A binder for U-scoloptoxin(11)-Ssd2a, an arthropod protein, faces a chemically mixed site: strands and loops on which aromatic and aliphatic side chains lie among lysines and acidic residues. The problem is to cover oily surface without burying polar groups that have no partner. All structures and binding effects here come from computer modelling, not measurement.

Target sequence: MFQFCLLILLLAPGRFFSALGKPQETLTVENREGSDSKAIPTCREASFCAFLQKNPIDSNLDVLPTCTCTGGTTCSHSWDPNDGKSITEGNKQFKFCSNVPDTIKHECSAEEKALTGIFEEDKVTKKHLAYYGFLHCICPEHSDYPENSYDGTETVEGDKKITTEYYHCERLKTCKSDDTCHALAIGETKKIYYKDCNCPEGQTCPFELKSAYKTEYKETTDKFTTYSMRCQ

Starting design, a 74-residue minibinder and the initial running best: MRKLVDLETKRDEDGDIYYVVYLYDADDLDDPDVYIIDGLIVYYEDDPDGENPVPYSLLNKIIIGSISGVVNLS

Here is the predicted structure of the unmutated complex.
């Protein structure tokens, strides 16, 4: 008898269903509190202000702003390789507040640092304070930024801990005959694109869903169907 | 462990932009780790009070992973 009352309470309106802390299941917009700390930082000289990624299968564009431009400049969030304020690396585009300096308009050599990330945090509270990204050269087509940083540095400046990490270009592996070169997973609310390898010379990775060599449905929460492509 | 990164741009009721980042296990595509980025505020979606702060090393991997679409967390 007592368990039925408890079960009924657990089935009551969702405002009381949060004992596990995971899901306020709805993907609804939440009103978040954040006073002055909501604003992204002002860009440093020559830092990029936004990063764009275009899904090559359906042309969906993702935008990640990193800092706010000043001095009468604005950060474009539109895909435009020819605006003079962008560096394009395949399906990726870095946006700048001003014209791109000639010093970064060269292909990265194997020894060059391609990208520097600077992270600032409050030394005591550990709150994130800023991210600044610096592009030093252009990664060759079909390269990416491996997660393995060089030895980054950590310094303390007043109340801030500053972490600097370096990234170099690394060519993605060449696909073997059975490899998936890229894929698109399509769920009820989300699409996930990923690229695993580069096709060998003379072959291409198909961009059309109907060209998938494998279509795999997964009974997940979002019910993904994955369309996998193979070099041809 | 290889994770697939999905980034979504969202607007709150006031029209202010925030971001949702999903880290999926590439082998399972279920129960992603979910992060909210609202300017300088970064938290796990299921911990809005920030009792378990997102480590800044993970934040860097999330940003780079958003560029690459894939990140290794191990």
């Amino acid at each position: 008898m007592f368990q039925f009352c408890l079960l009924i309470l657990l089935l009551a309106p969702g405002r009381f269903f949060s004992a596990l802390g995971k899901p306020q299941e709805t993907l609804t917009v939440e009103n978040r509190e954040g006073s002055d700390s909501k604003a992204i930082p002002t860009c440093r000289e020559a830092s990029f202000c936004a990063f764009l990624q275009k899904n090559p299968i359906d042309s969906n564009l993702d935008v990640l702003p990193t800092c706010t431009c000043t001095g009468g400049t604005t950060c474009s969030h539109s895909w435009d390789p020819n605006d003079g304020k962008s560096i394009t690396e395949g399906n990726k585009q870095f946006k700048f507040c001003s014209n791109v300096p000639d010093t970064i308009k060269h292909e990265c050599s194997a020894e060059e640092k391609a990208l520097t990330g600077i992270f600032e945090e409050d030394k005591v509270t550990k709150k994130h304070l800023a991210y600044y990204g610096f592009l030093h050269c252009i990664c060759p087509e079909h390269s990416d930024y491996p997660e393995n940083s060089y030895d980054g540095t950590e310094t303390v400046e007043g109340d801030k801990k500053i972490t600097t990490e370096y990234y170099h270009c690394e060519r993605l592996k060449t696909c073997k005959s059975d490899d998936t070169c890229h894929a698109l997973a399509i769920g009820e609310t989300k699409k996930i694109y990923y690229k695993d390898c580069n096709c060998p010379e003379g072959q291409t990775c198909p961009f059309e869903l109907k060209s998938a060599y494998k279509t795999e449905y997964k009974e997940t929460t979002d019910k993904f169907t994955t369309y996998s492509m193979r070099c041809q | 462990m290889r994770k697939l990164v999905d980034l979504e741009t969202k607007r709150d009721e006031d029209g202010d932009i925030y971001y949702v980042v999903y880290l999926y296990d590439a082998d399972d595509l279920d129960d992603p780790d979910v992060y909210i980025i609202d300017g300088l505020i970064v938290y796990y979606e299921d911990d809005p009070d920030g009792e378990n702060p997102v480590p800044y090393s993970l934040l860097n991997k999330i940003i780079i992973g958003s560029i690459s679409g894939v990140v290794n967390l191990s």

## Variant 1: I36E

Binder Ile36, in the third strand, has no steady target contact. Does I36E at least match the running best?

Result: No, it is predicted to fall far short, with no reliable placement on the target. Isoleucine may support the binder's own fold, which a charge could disturb.

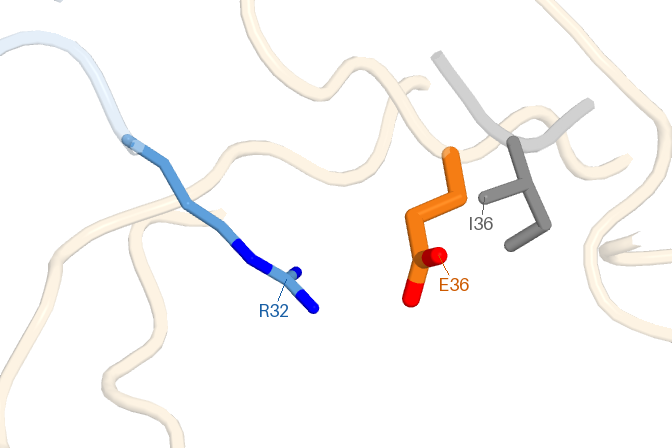
I36E near target Arg32, with the old side chain gray, the new one orange and the target blue. Dashes in these pictures mark polar contacts in a single prediction; a bond that most other predictions lack is treated as absent in the text.

## Variant 2: L4I

Binder Leu4, in the first strand, rests against target Ile192 and Tyr194. What does L4I do to binding strength?

Result: Predicted strength increases, and L4I is kept. Ile4 touches only Tyr194, but the binder shifts: its Arg2 and Thr9 gain hydrogen bonds to target Lys195 and Asp62. A beta-branched residue suits strands and may seat this one better.

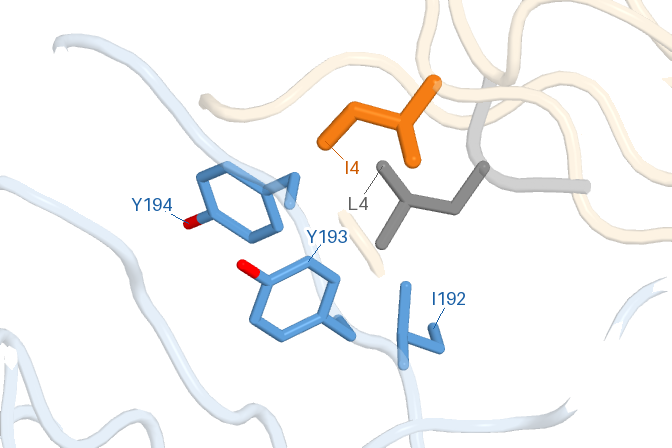
L4I beside target Ile192, Tyr193 and Tyr194.

## Variant 3: I4Y and I64W

Binder Ile4 touches target Tyr194, while binder Ile64, in the helix, meets target Phe119 and Tyr167. Gain, loss or no change from I4Y with I64W?

Result: A predicted loss. Tyr4 adds target Ile192, and Trp64 reaches target Phe94, Leu115, Tyr145 and Tyr167, but binder Ser68 loses its hydrogen bond to target Lys92. Either ring may be too bulky.

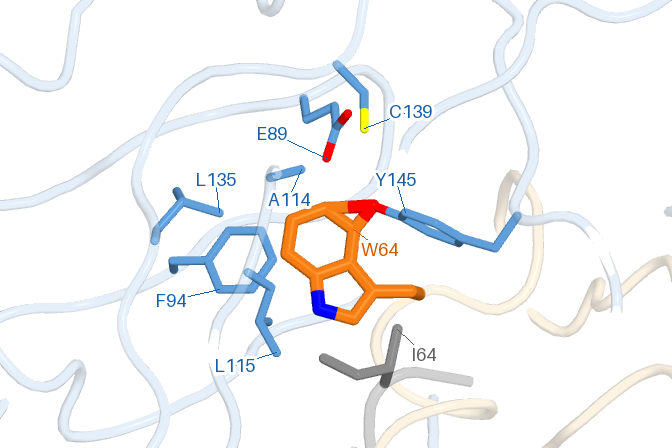
I64W near target Phe94, Leu115 and Tyr145, with the old binder laid onto the new pose.

## Variant 4: D6E

Binder Asp6, in the first strand, forms a salt bridge with target Lys190. Does D6E gain or lose affinity?

Result: Neither; predicted affinity is about the same, and Asp6 stays. Glu6 gives up the bridge and only grazes target Lys191 and Ile192. Renewed packing of binder Ile4 against Ile192 may compensate.

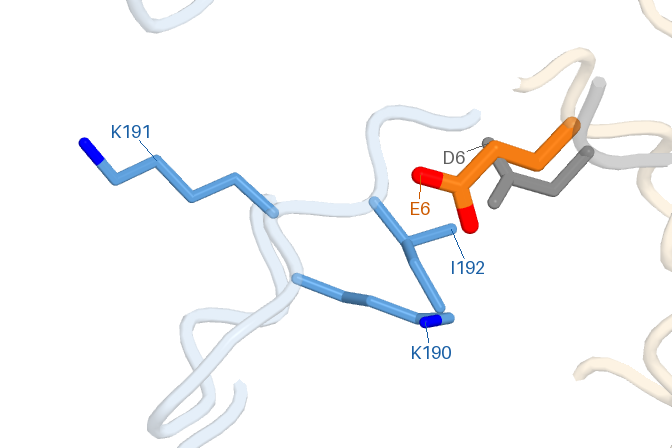
D6E beside target Lys190, Lys191 and Ile192.

## Variant 5: I17L and L40N

Binder Ile17, in the second strand, brushes target Leu27 and Val29. Binder Leu40, in a loop, lies against target Ala39, Ile40 and Leu129. Does I17L with L40N damage binding?

Result: It doesn't; predicted binding improves, and both edits are kept. Leu17 hardly touches the target. Asn40 hydrogen-bonds to the backbones of target Lys38, His128 and Leu129, and to the His128 side chain. An amide plausibly suits these polar groups, though neither edit is tested alone.

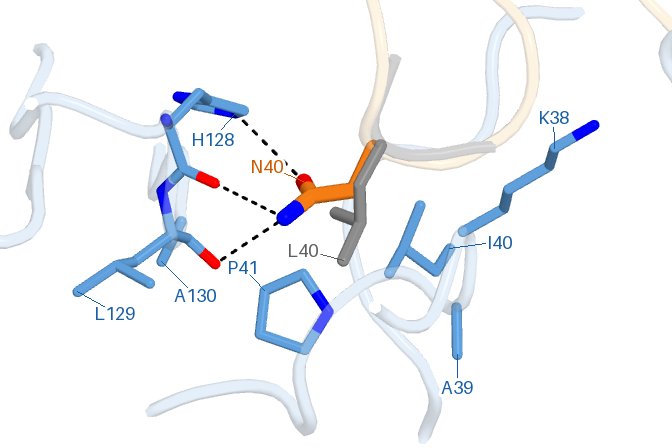
L40N near target Lys38, His128 and Leu129, with the old binder laid onto the new pose.

## Variant 6: L7N

Binder Leu7, in the first strand, leans on target Asp62. How does L7N fare against the running best?

Result: It fares worse in the model. Asn7 only skims target Gln53 and Asp62, and the shifted binder loses several contacts with target Lys38. Leucine's nonpolar bulk probably helps position the strand.

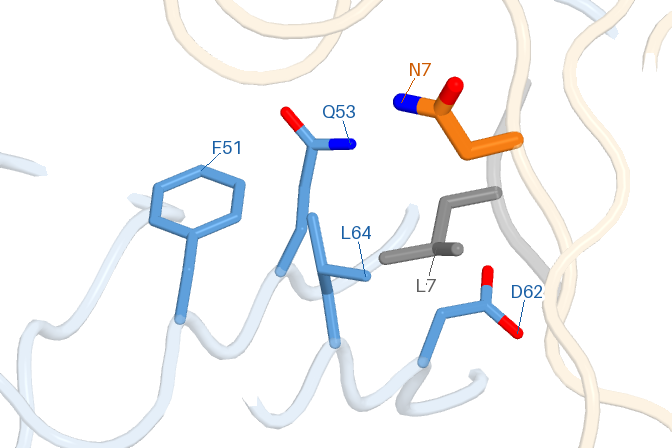
L7N near target Phe51, Gln53, Asp62 and Leu64.

## Variant 7: Y44R

Binder Tyr44, in the fourth strand, makes no lasting target contact. Is Y44R at least as good as the running best?

Result: No, it is predicted to fall short. Arg44 finds no partner either, and binder Asn40 loses hydrogen bonds to target Lys38 and His128. The effect seems indirect, perhaps through the binder's sheet.

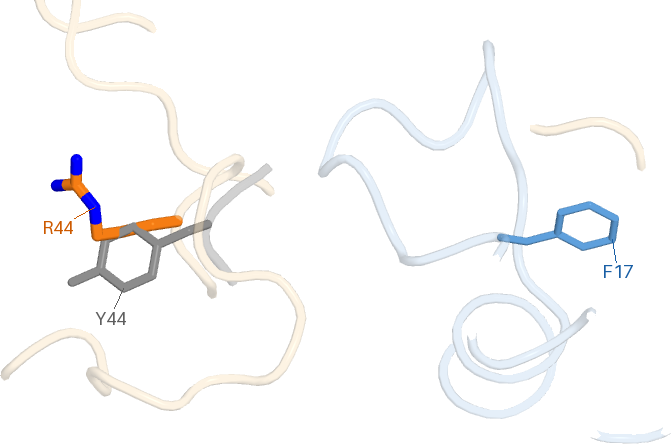
Y44R with target Phe17.

## Variant 8: D12P, L17F and L29E

Binder strand residues Asp12 and Leu17 graze target Met1, and binder Leu29, in a loop, rests on target Phe224. How do D12P, L17F and L29E together affect binding strength?

Result: Predicted strength drops sharply, and the model cannot place the binder with confidence. Proline may disrupt the strand, and glutamate is a poor partner for Phe224, but the causes cannot be separated.

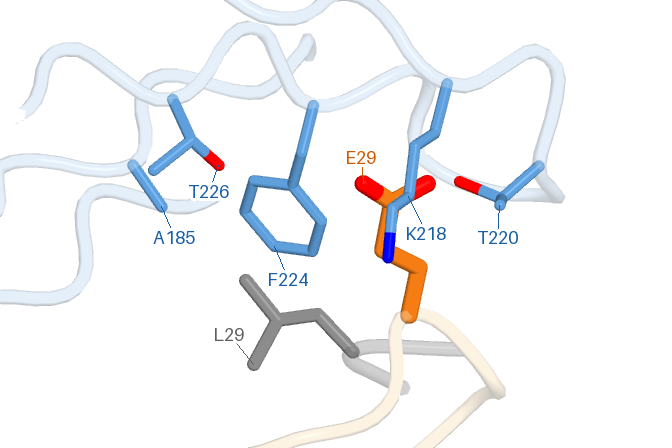
L29E near target Lys218, Thr220 and Phe224, with the variant laid onto the earlier pose.

## Variant 9: D38E and G50R

Binder Asp38, in the third strand, forms a salt bridge with target Lys38. Binder Gly50, in a loop, has no steady target contact. Gain, loss or no change from D38E with G50R?

Result: A computed loss. Glu38 still touches Lys38 but without the bridge, binder Asn40 loses its backbone bond to that lysine, and Arg50 stays unpartnered. The longer acid may fit poorly, though G50R could contribute.

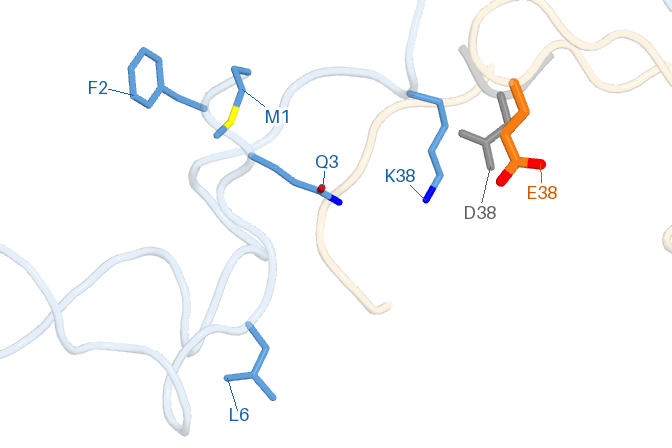
D38E near target Lys38, Met1 and Phe2.

## Variant 10: N40G and S68A

Binder Asn40 hydrogen-bonds to target Lys38, His128 and Leu129. Binder Ser68, in the helix, bonds through its backbone to target Lys92 and touches target Tyr145. Does N40G with S68A gain or lose affinity?

Result: It loses predicted affinity. Gly40 and Ala68 make only glancing contacts. Losing the hydrogen bonds at either position, or both, could account for it.

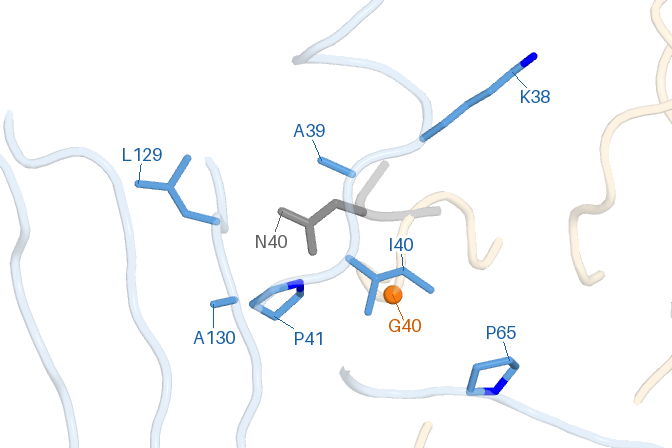
N40G near target Lys38, Ile40 and Leu129.

## Variant 11: N72H

Binder Asn72, in the fifth strand, lies against target Glu147. Does N72H harm binding?

Result: It does; predicted binding suffers. His72 keeps that contact and adds a backbone hydrogen bond, but binder Asn40 loses a bond to target His128. The local contacts do not explain the decline.

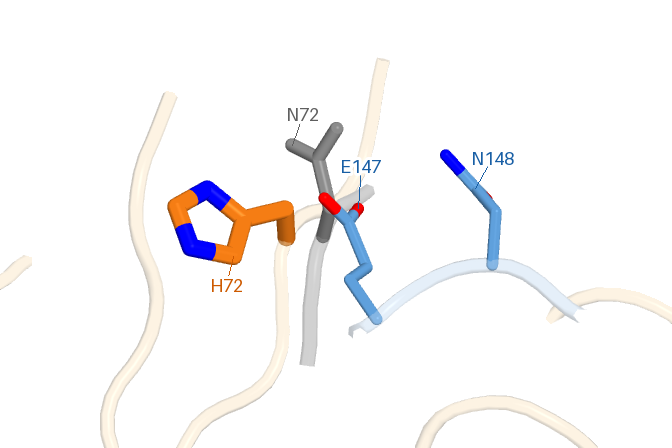
N72H beside target Glu147 and Asn148.

## Variant 12: P53R and N72Y

Binder Pro53, in a loop, has no steady target contact, while binder Asn72 touches target Glu147. How does P53R with N72Y fare?

Result: It fares far worse in the model. Arg53 gains a salt bridge to target Glu121 and a hydrogen bond to target Lys126, and Tyr72 stays on Glu147. Binder Asn40, however, loses its bonds to target His128. Proline's rigidity may matter more than the new pairings, or tyrosine may fit badly.

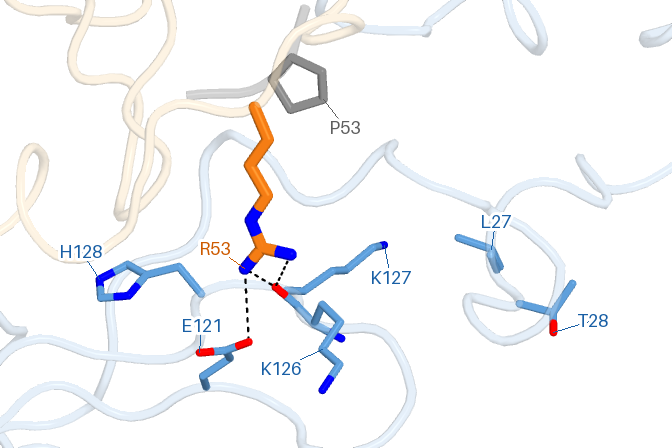
P53R near target Glu121, Lys126 and His128.

## Variant 13: D31R and P53K

Neither Asp31 nor Pro53, both in binder loops, holds a steady target contact. Does D31R with P53K reach the level of the running best?

Result: No, it is predicted to fall far below. Arg31 remains unpartnered, Lys53 just brushes target Lys126, and binder Thr9 loses hydrogen bonds to target Asp62 and Val63. Both variants replacing Pro53 do badly, suggesting that it shapes the loop, although each carries another edit.

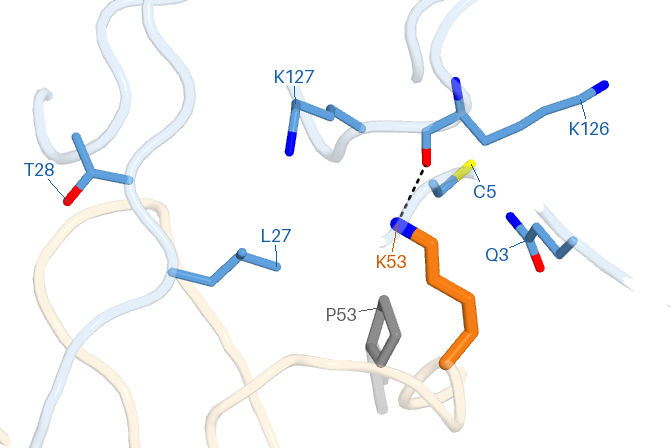
P53K near target Lys126 and Lys127.

## Variant 14: E8P, L17M and L29I

Binder Glu8, in the first strand, forms a salt bridge with target Lys190. Binder Leu17 grazes target Met1, and binder Leu29 rests on target Phe224. What do E8P, L17M and L29I do to binding strength?

Result: Predicted strength falls steeply. Ile29 keeps Phe224 and Met17 barely reaches the target, while Pro8 loses the bridge and binder Thr9 loses its bond to target Asp62. Proline, lacking a backbone NH, is a likely culprit in a strand, but is not tested alone.

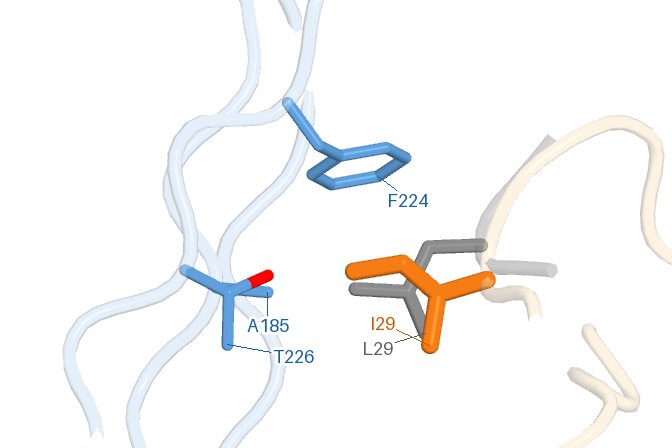
L29I near target Ala185, Phe224 and Thr226.

## Variant 15: D49L, G50Q and N60E

In a binder loop, Asp49 brushes target Asn31 and Gly50 has no steady contact. Binder Asn60, in the helix, touches target Phe119 and hydrogen-bonds to target Glu165. Gain, loss or no change from D49L, G50Q and N60E?

Result: A predicted gain, and all three edits are kept. Leu49 and Gln50 make no lasting target contact. Glu60 keeps Phe119 but loses the hydrogen bond, and binder Asn40 loses its bonds to target His128. The contacts do not explain the gain; glutamate's preference for helices might help.

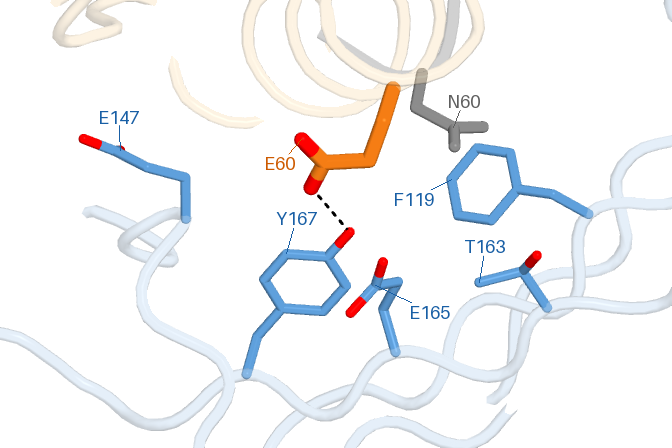
N60E near target Phe119, Glu165 and Tyr167.

## Variant 16: Y19S

Binder Tyr19, in the second strand, covers target Val63, Leu64 and Pro65. Does Y19S gain or lose affinity?

Result: It gains predicted affinity, and Y19S is kept. Ser19 only skims Val63 and Leu64, but binder Thr9, Tyr24 and Asn40 gain packing against target Asp62, Phe224 and Lys38, respectively. Removing the ring may let the binder settle more closely.

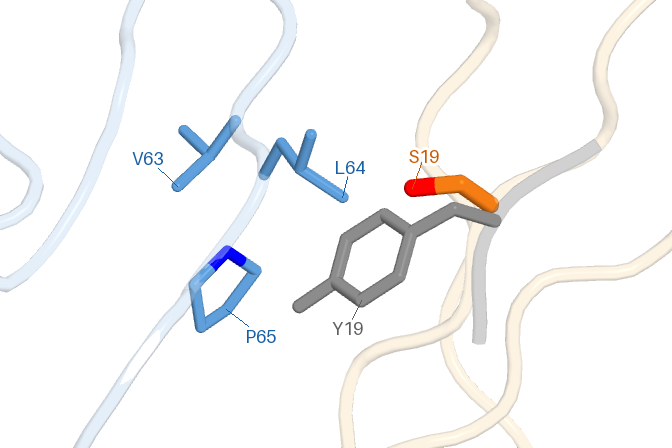
Y19S beside target Val63, Leu64 and Pro65.

## The overall best

Variant 16 is the overall best, carrying L4I, I17L, Y19S, L40N, D49L, G50Q and N60E. Its interface is modelled with confidence, and it is predicted to bind far better than the starting design.

Final sequence: MRKIVDLETKRDEDGDLYSVVYLYDADDLDDPDVYIIDGNIVYYEDDPLQENPVPYSLLEKIIIGSISGVVNLS

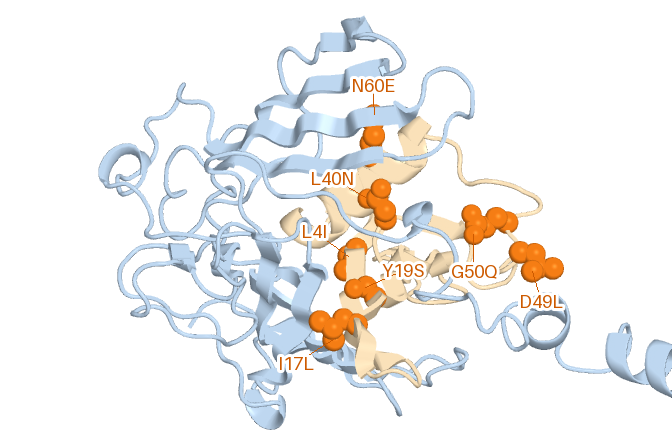
The final complex, with the target pale blue, the binder pale orange and side chains that differ from the start as orange spheres.

## What this target wants

The predictions favor nonpolar side chains of moderate size at binder positions 4, 7 and 29, against target Tyr194, Asp62 and Phe224. In the binder helix, Tyr56, Ile63, Ile64 and Ile67 cover an aromatic surface that includes target Phe51, Phe94, Phe119, Tyr131 and Tyr167. Binder position 19 does better with small serine than with tyrosine.

Among polar contacts, the favored design uses binder Asn40 to bond with target Lys38, His128 and Leu129, Thr9 with target Asp62 and Val63, and Ser68 with target Lys92. Binder acids at 6 and 8 pair with target Lys190, and binder Asp38 with target Lys38.

The predictions disfavor charges at binder positions 36 and 44, asparagine at 7 and histidine at 72. Less certainly, because the edits come in groups, they argue against proline in the first strand, replacing Pro53, and large rings at 4 and 64.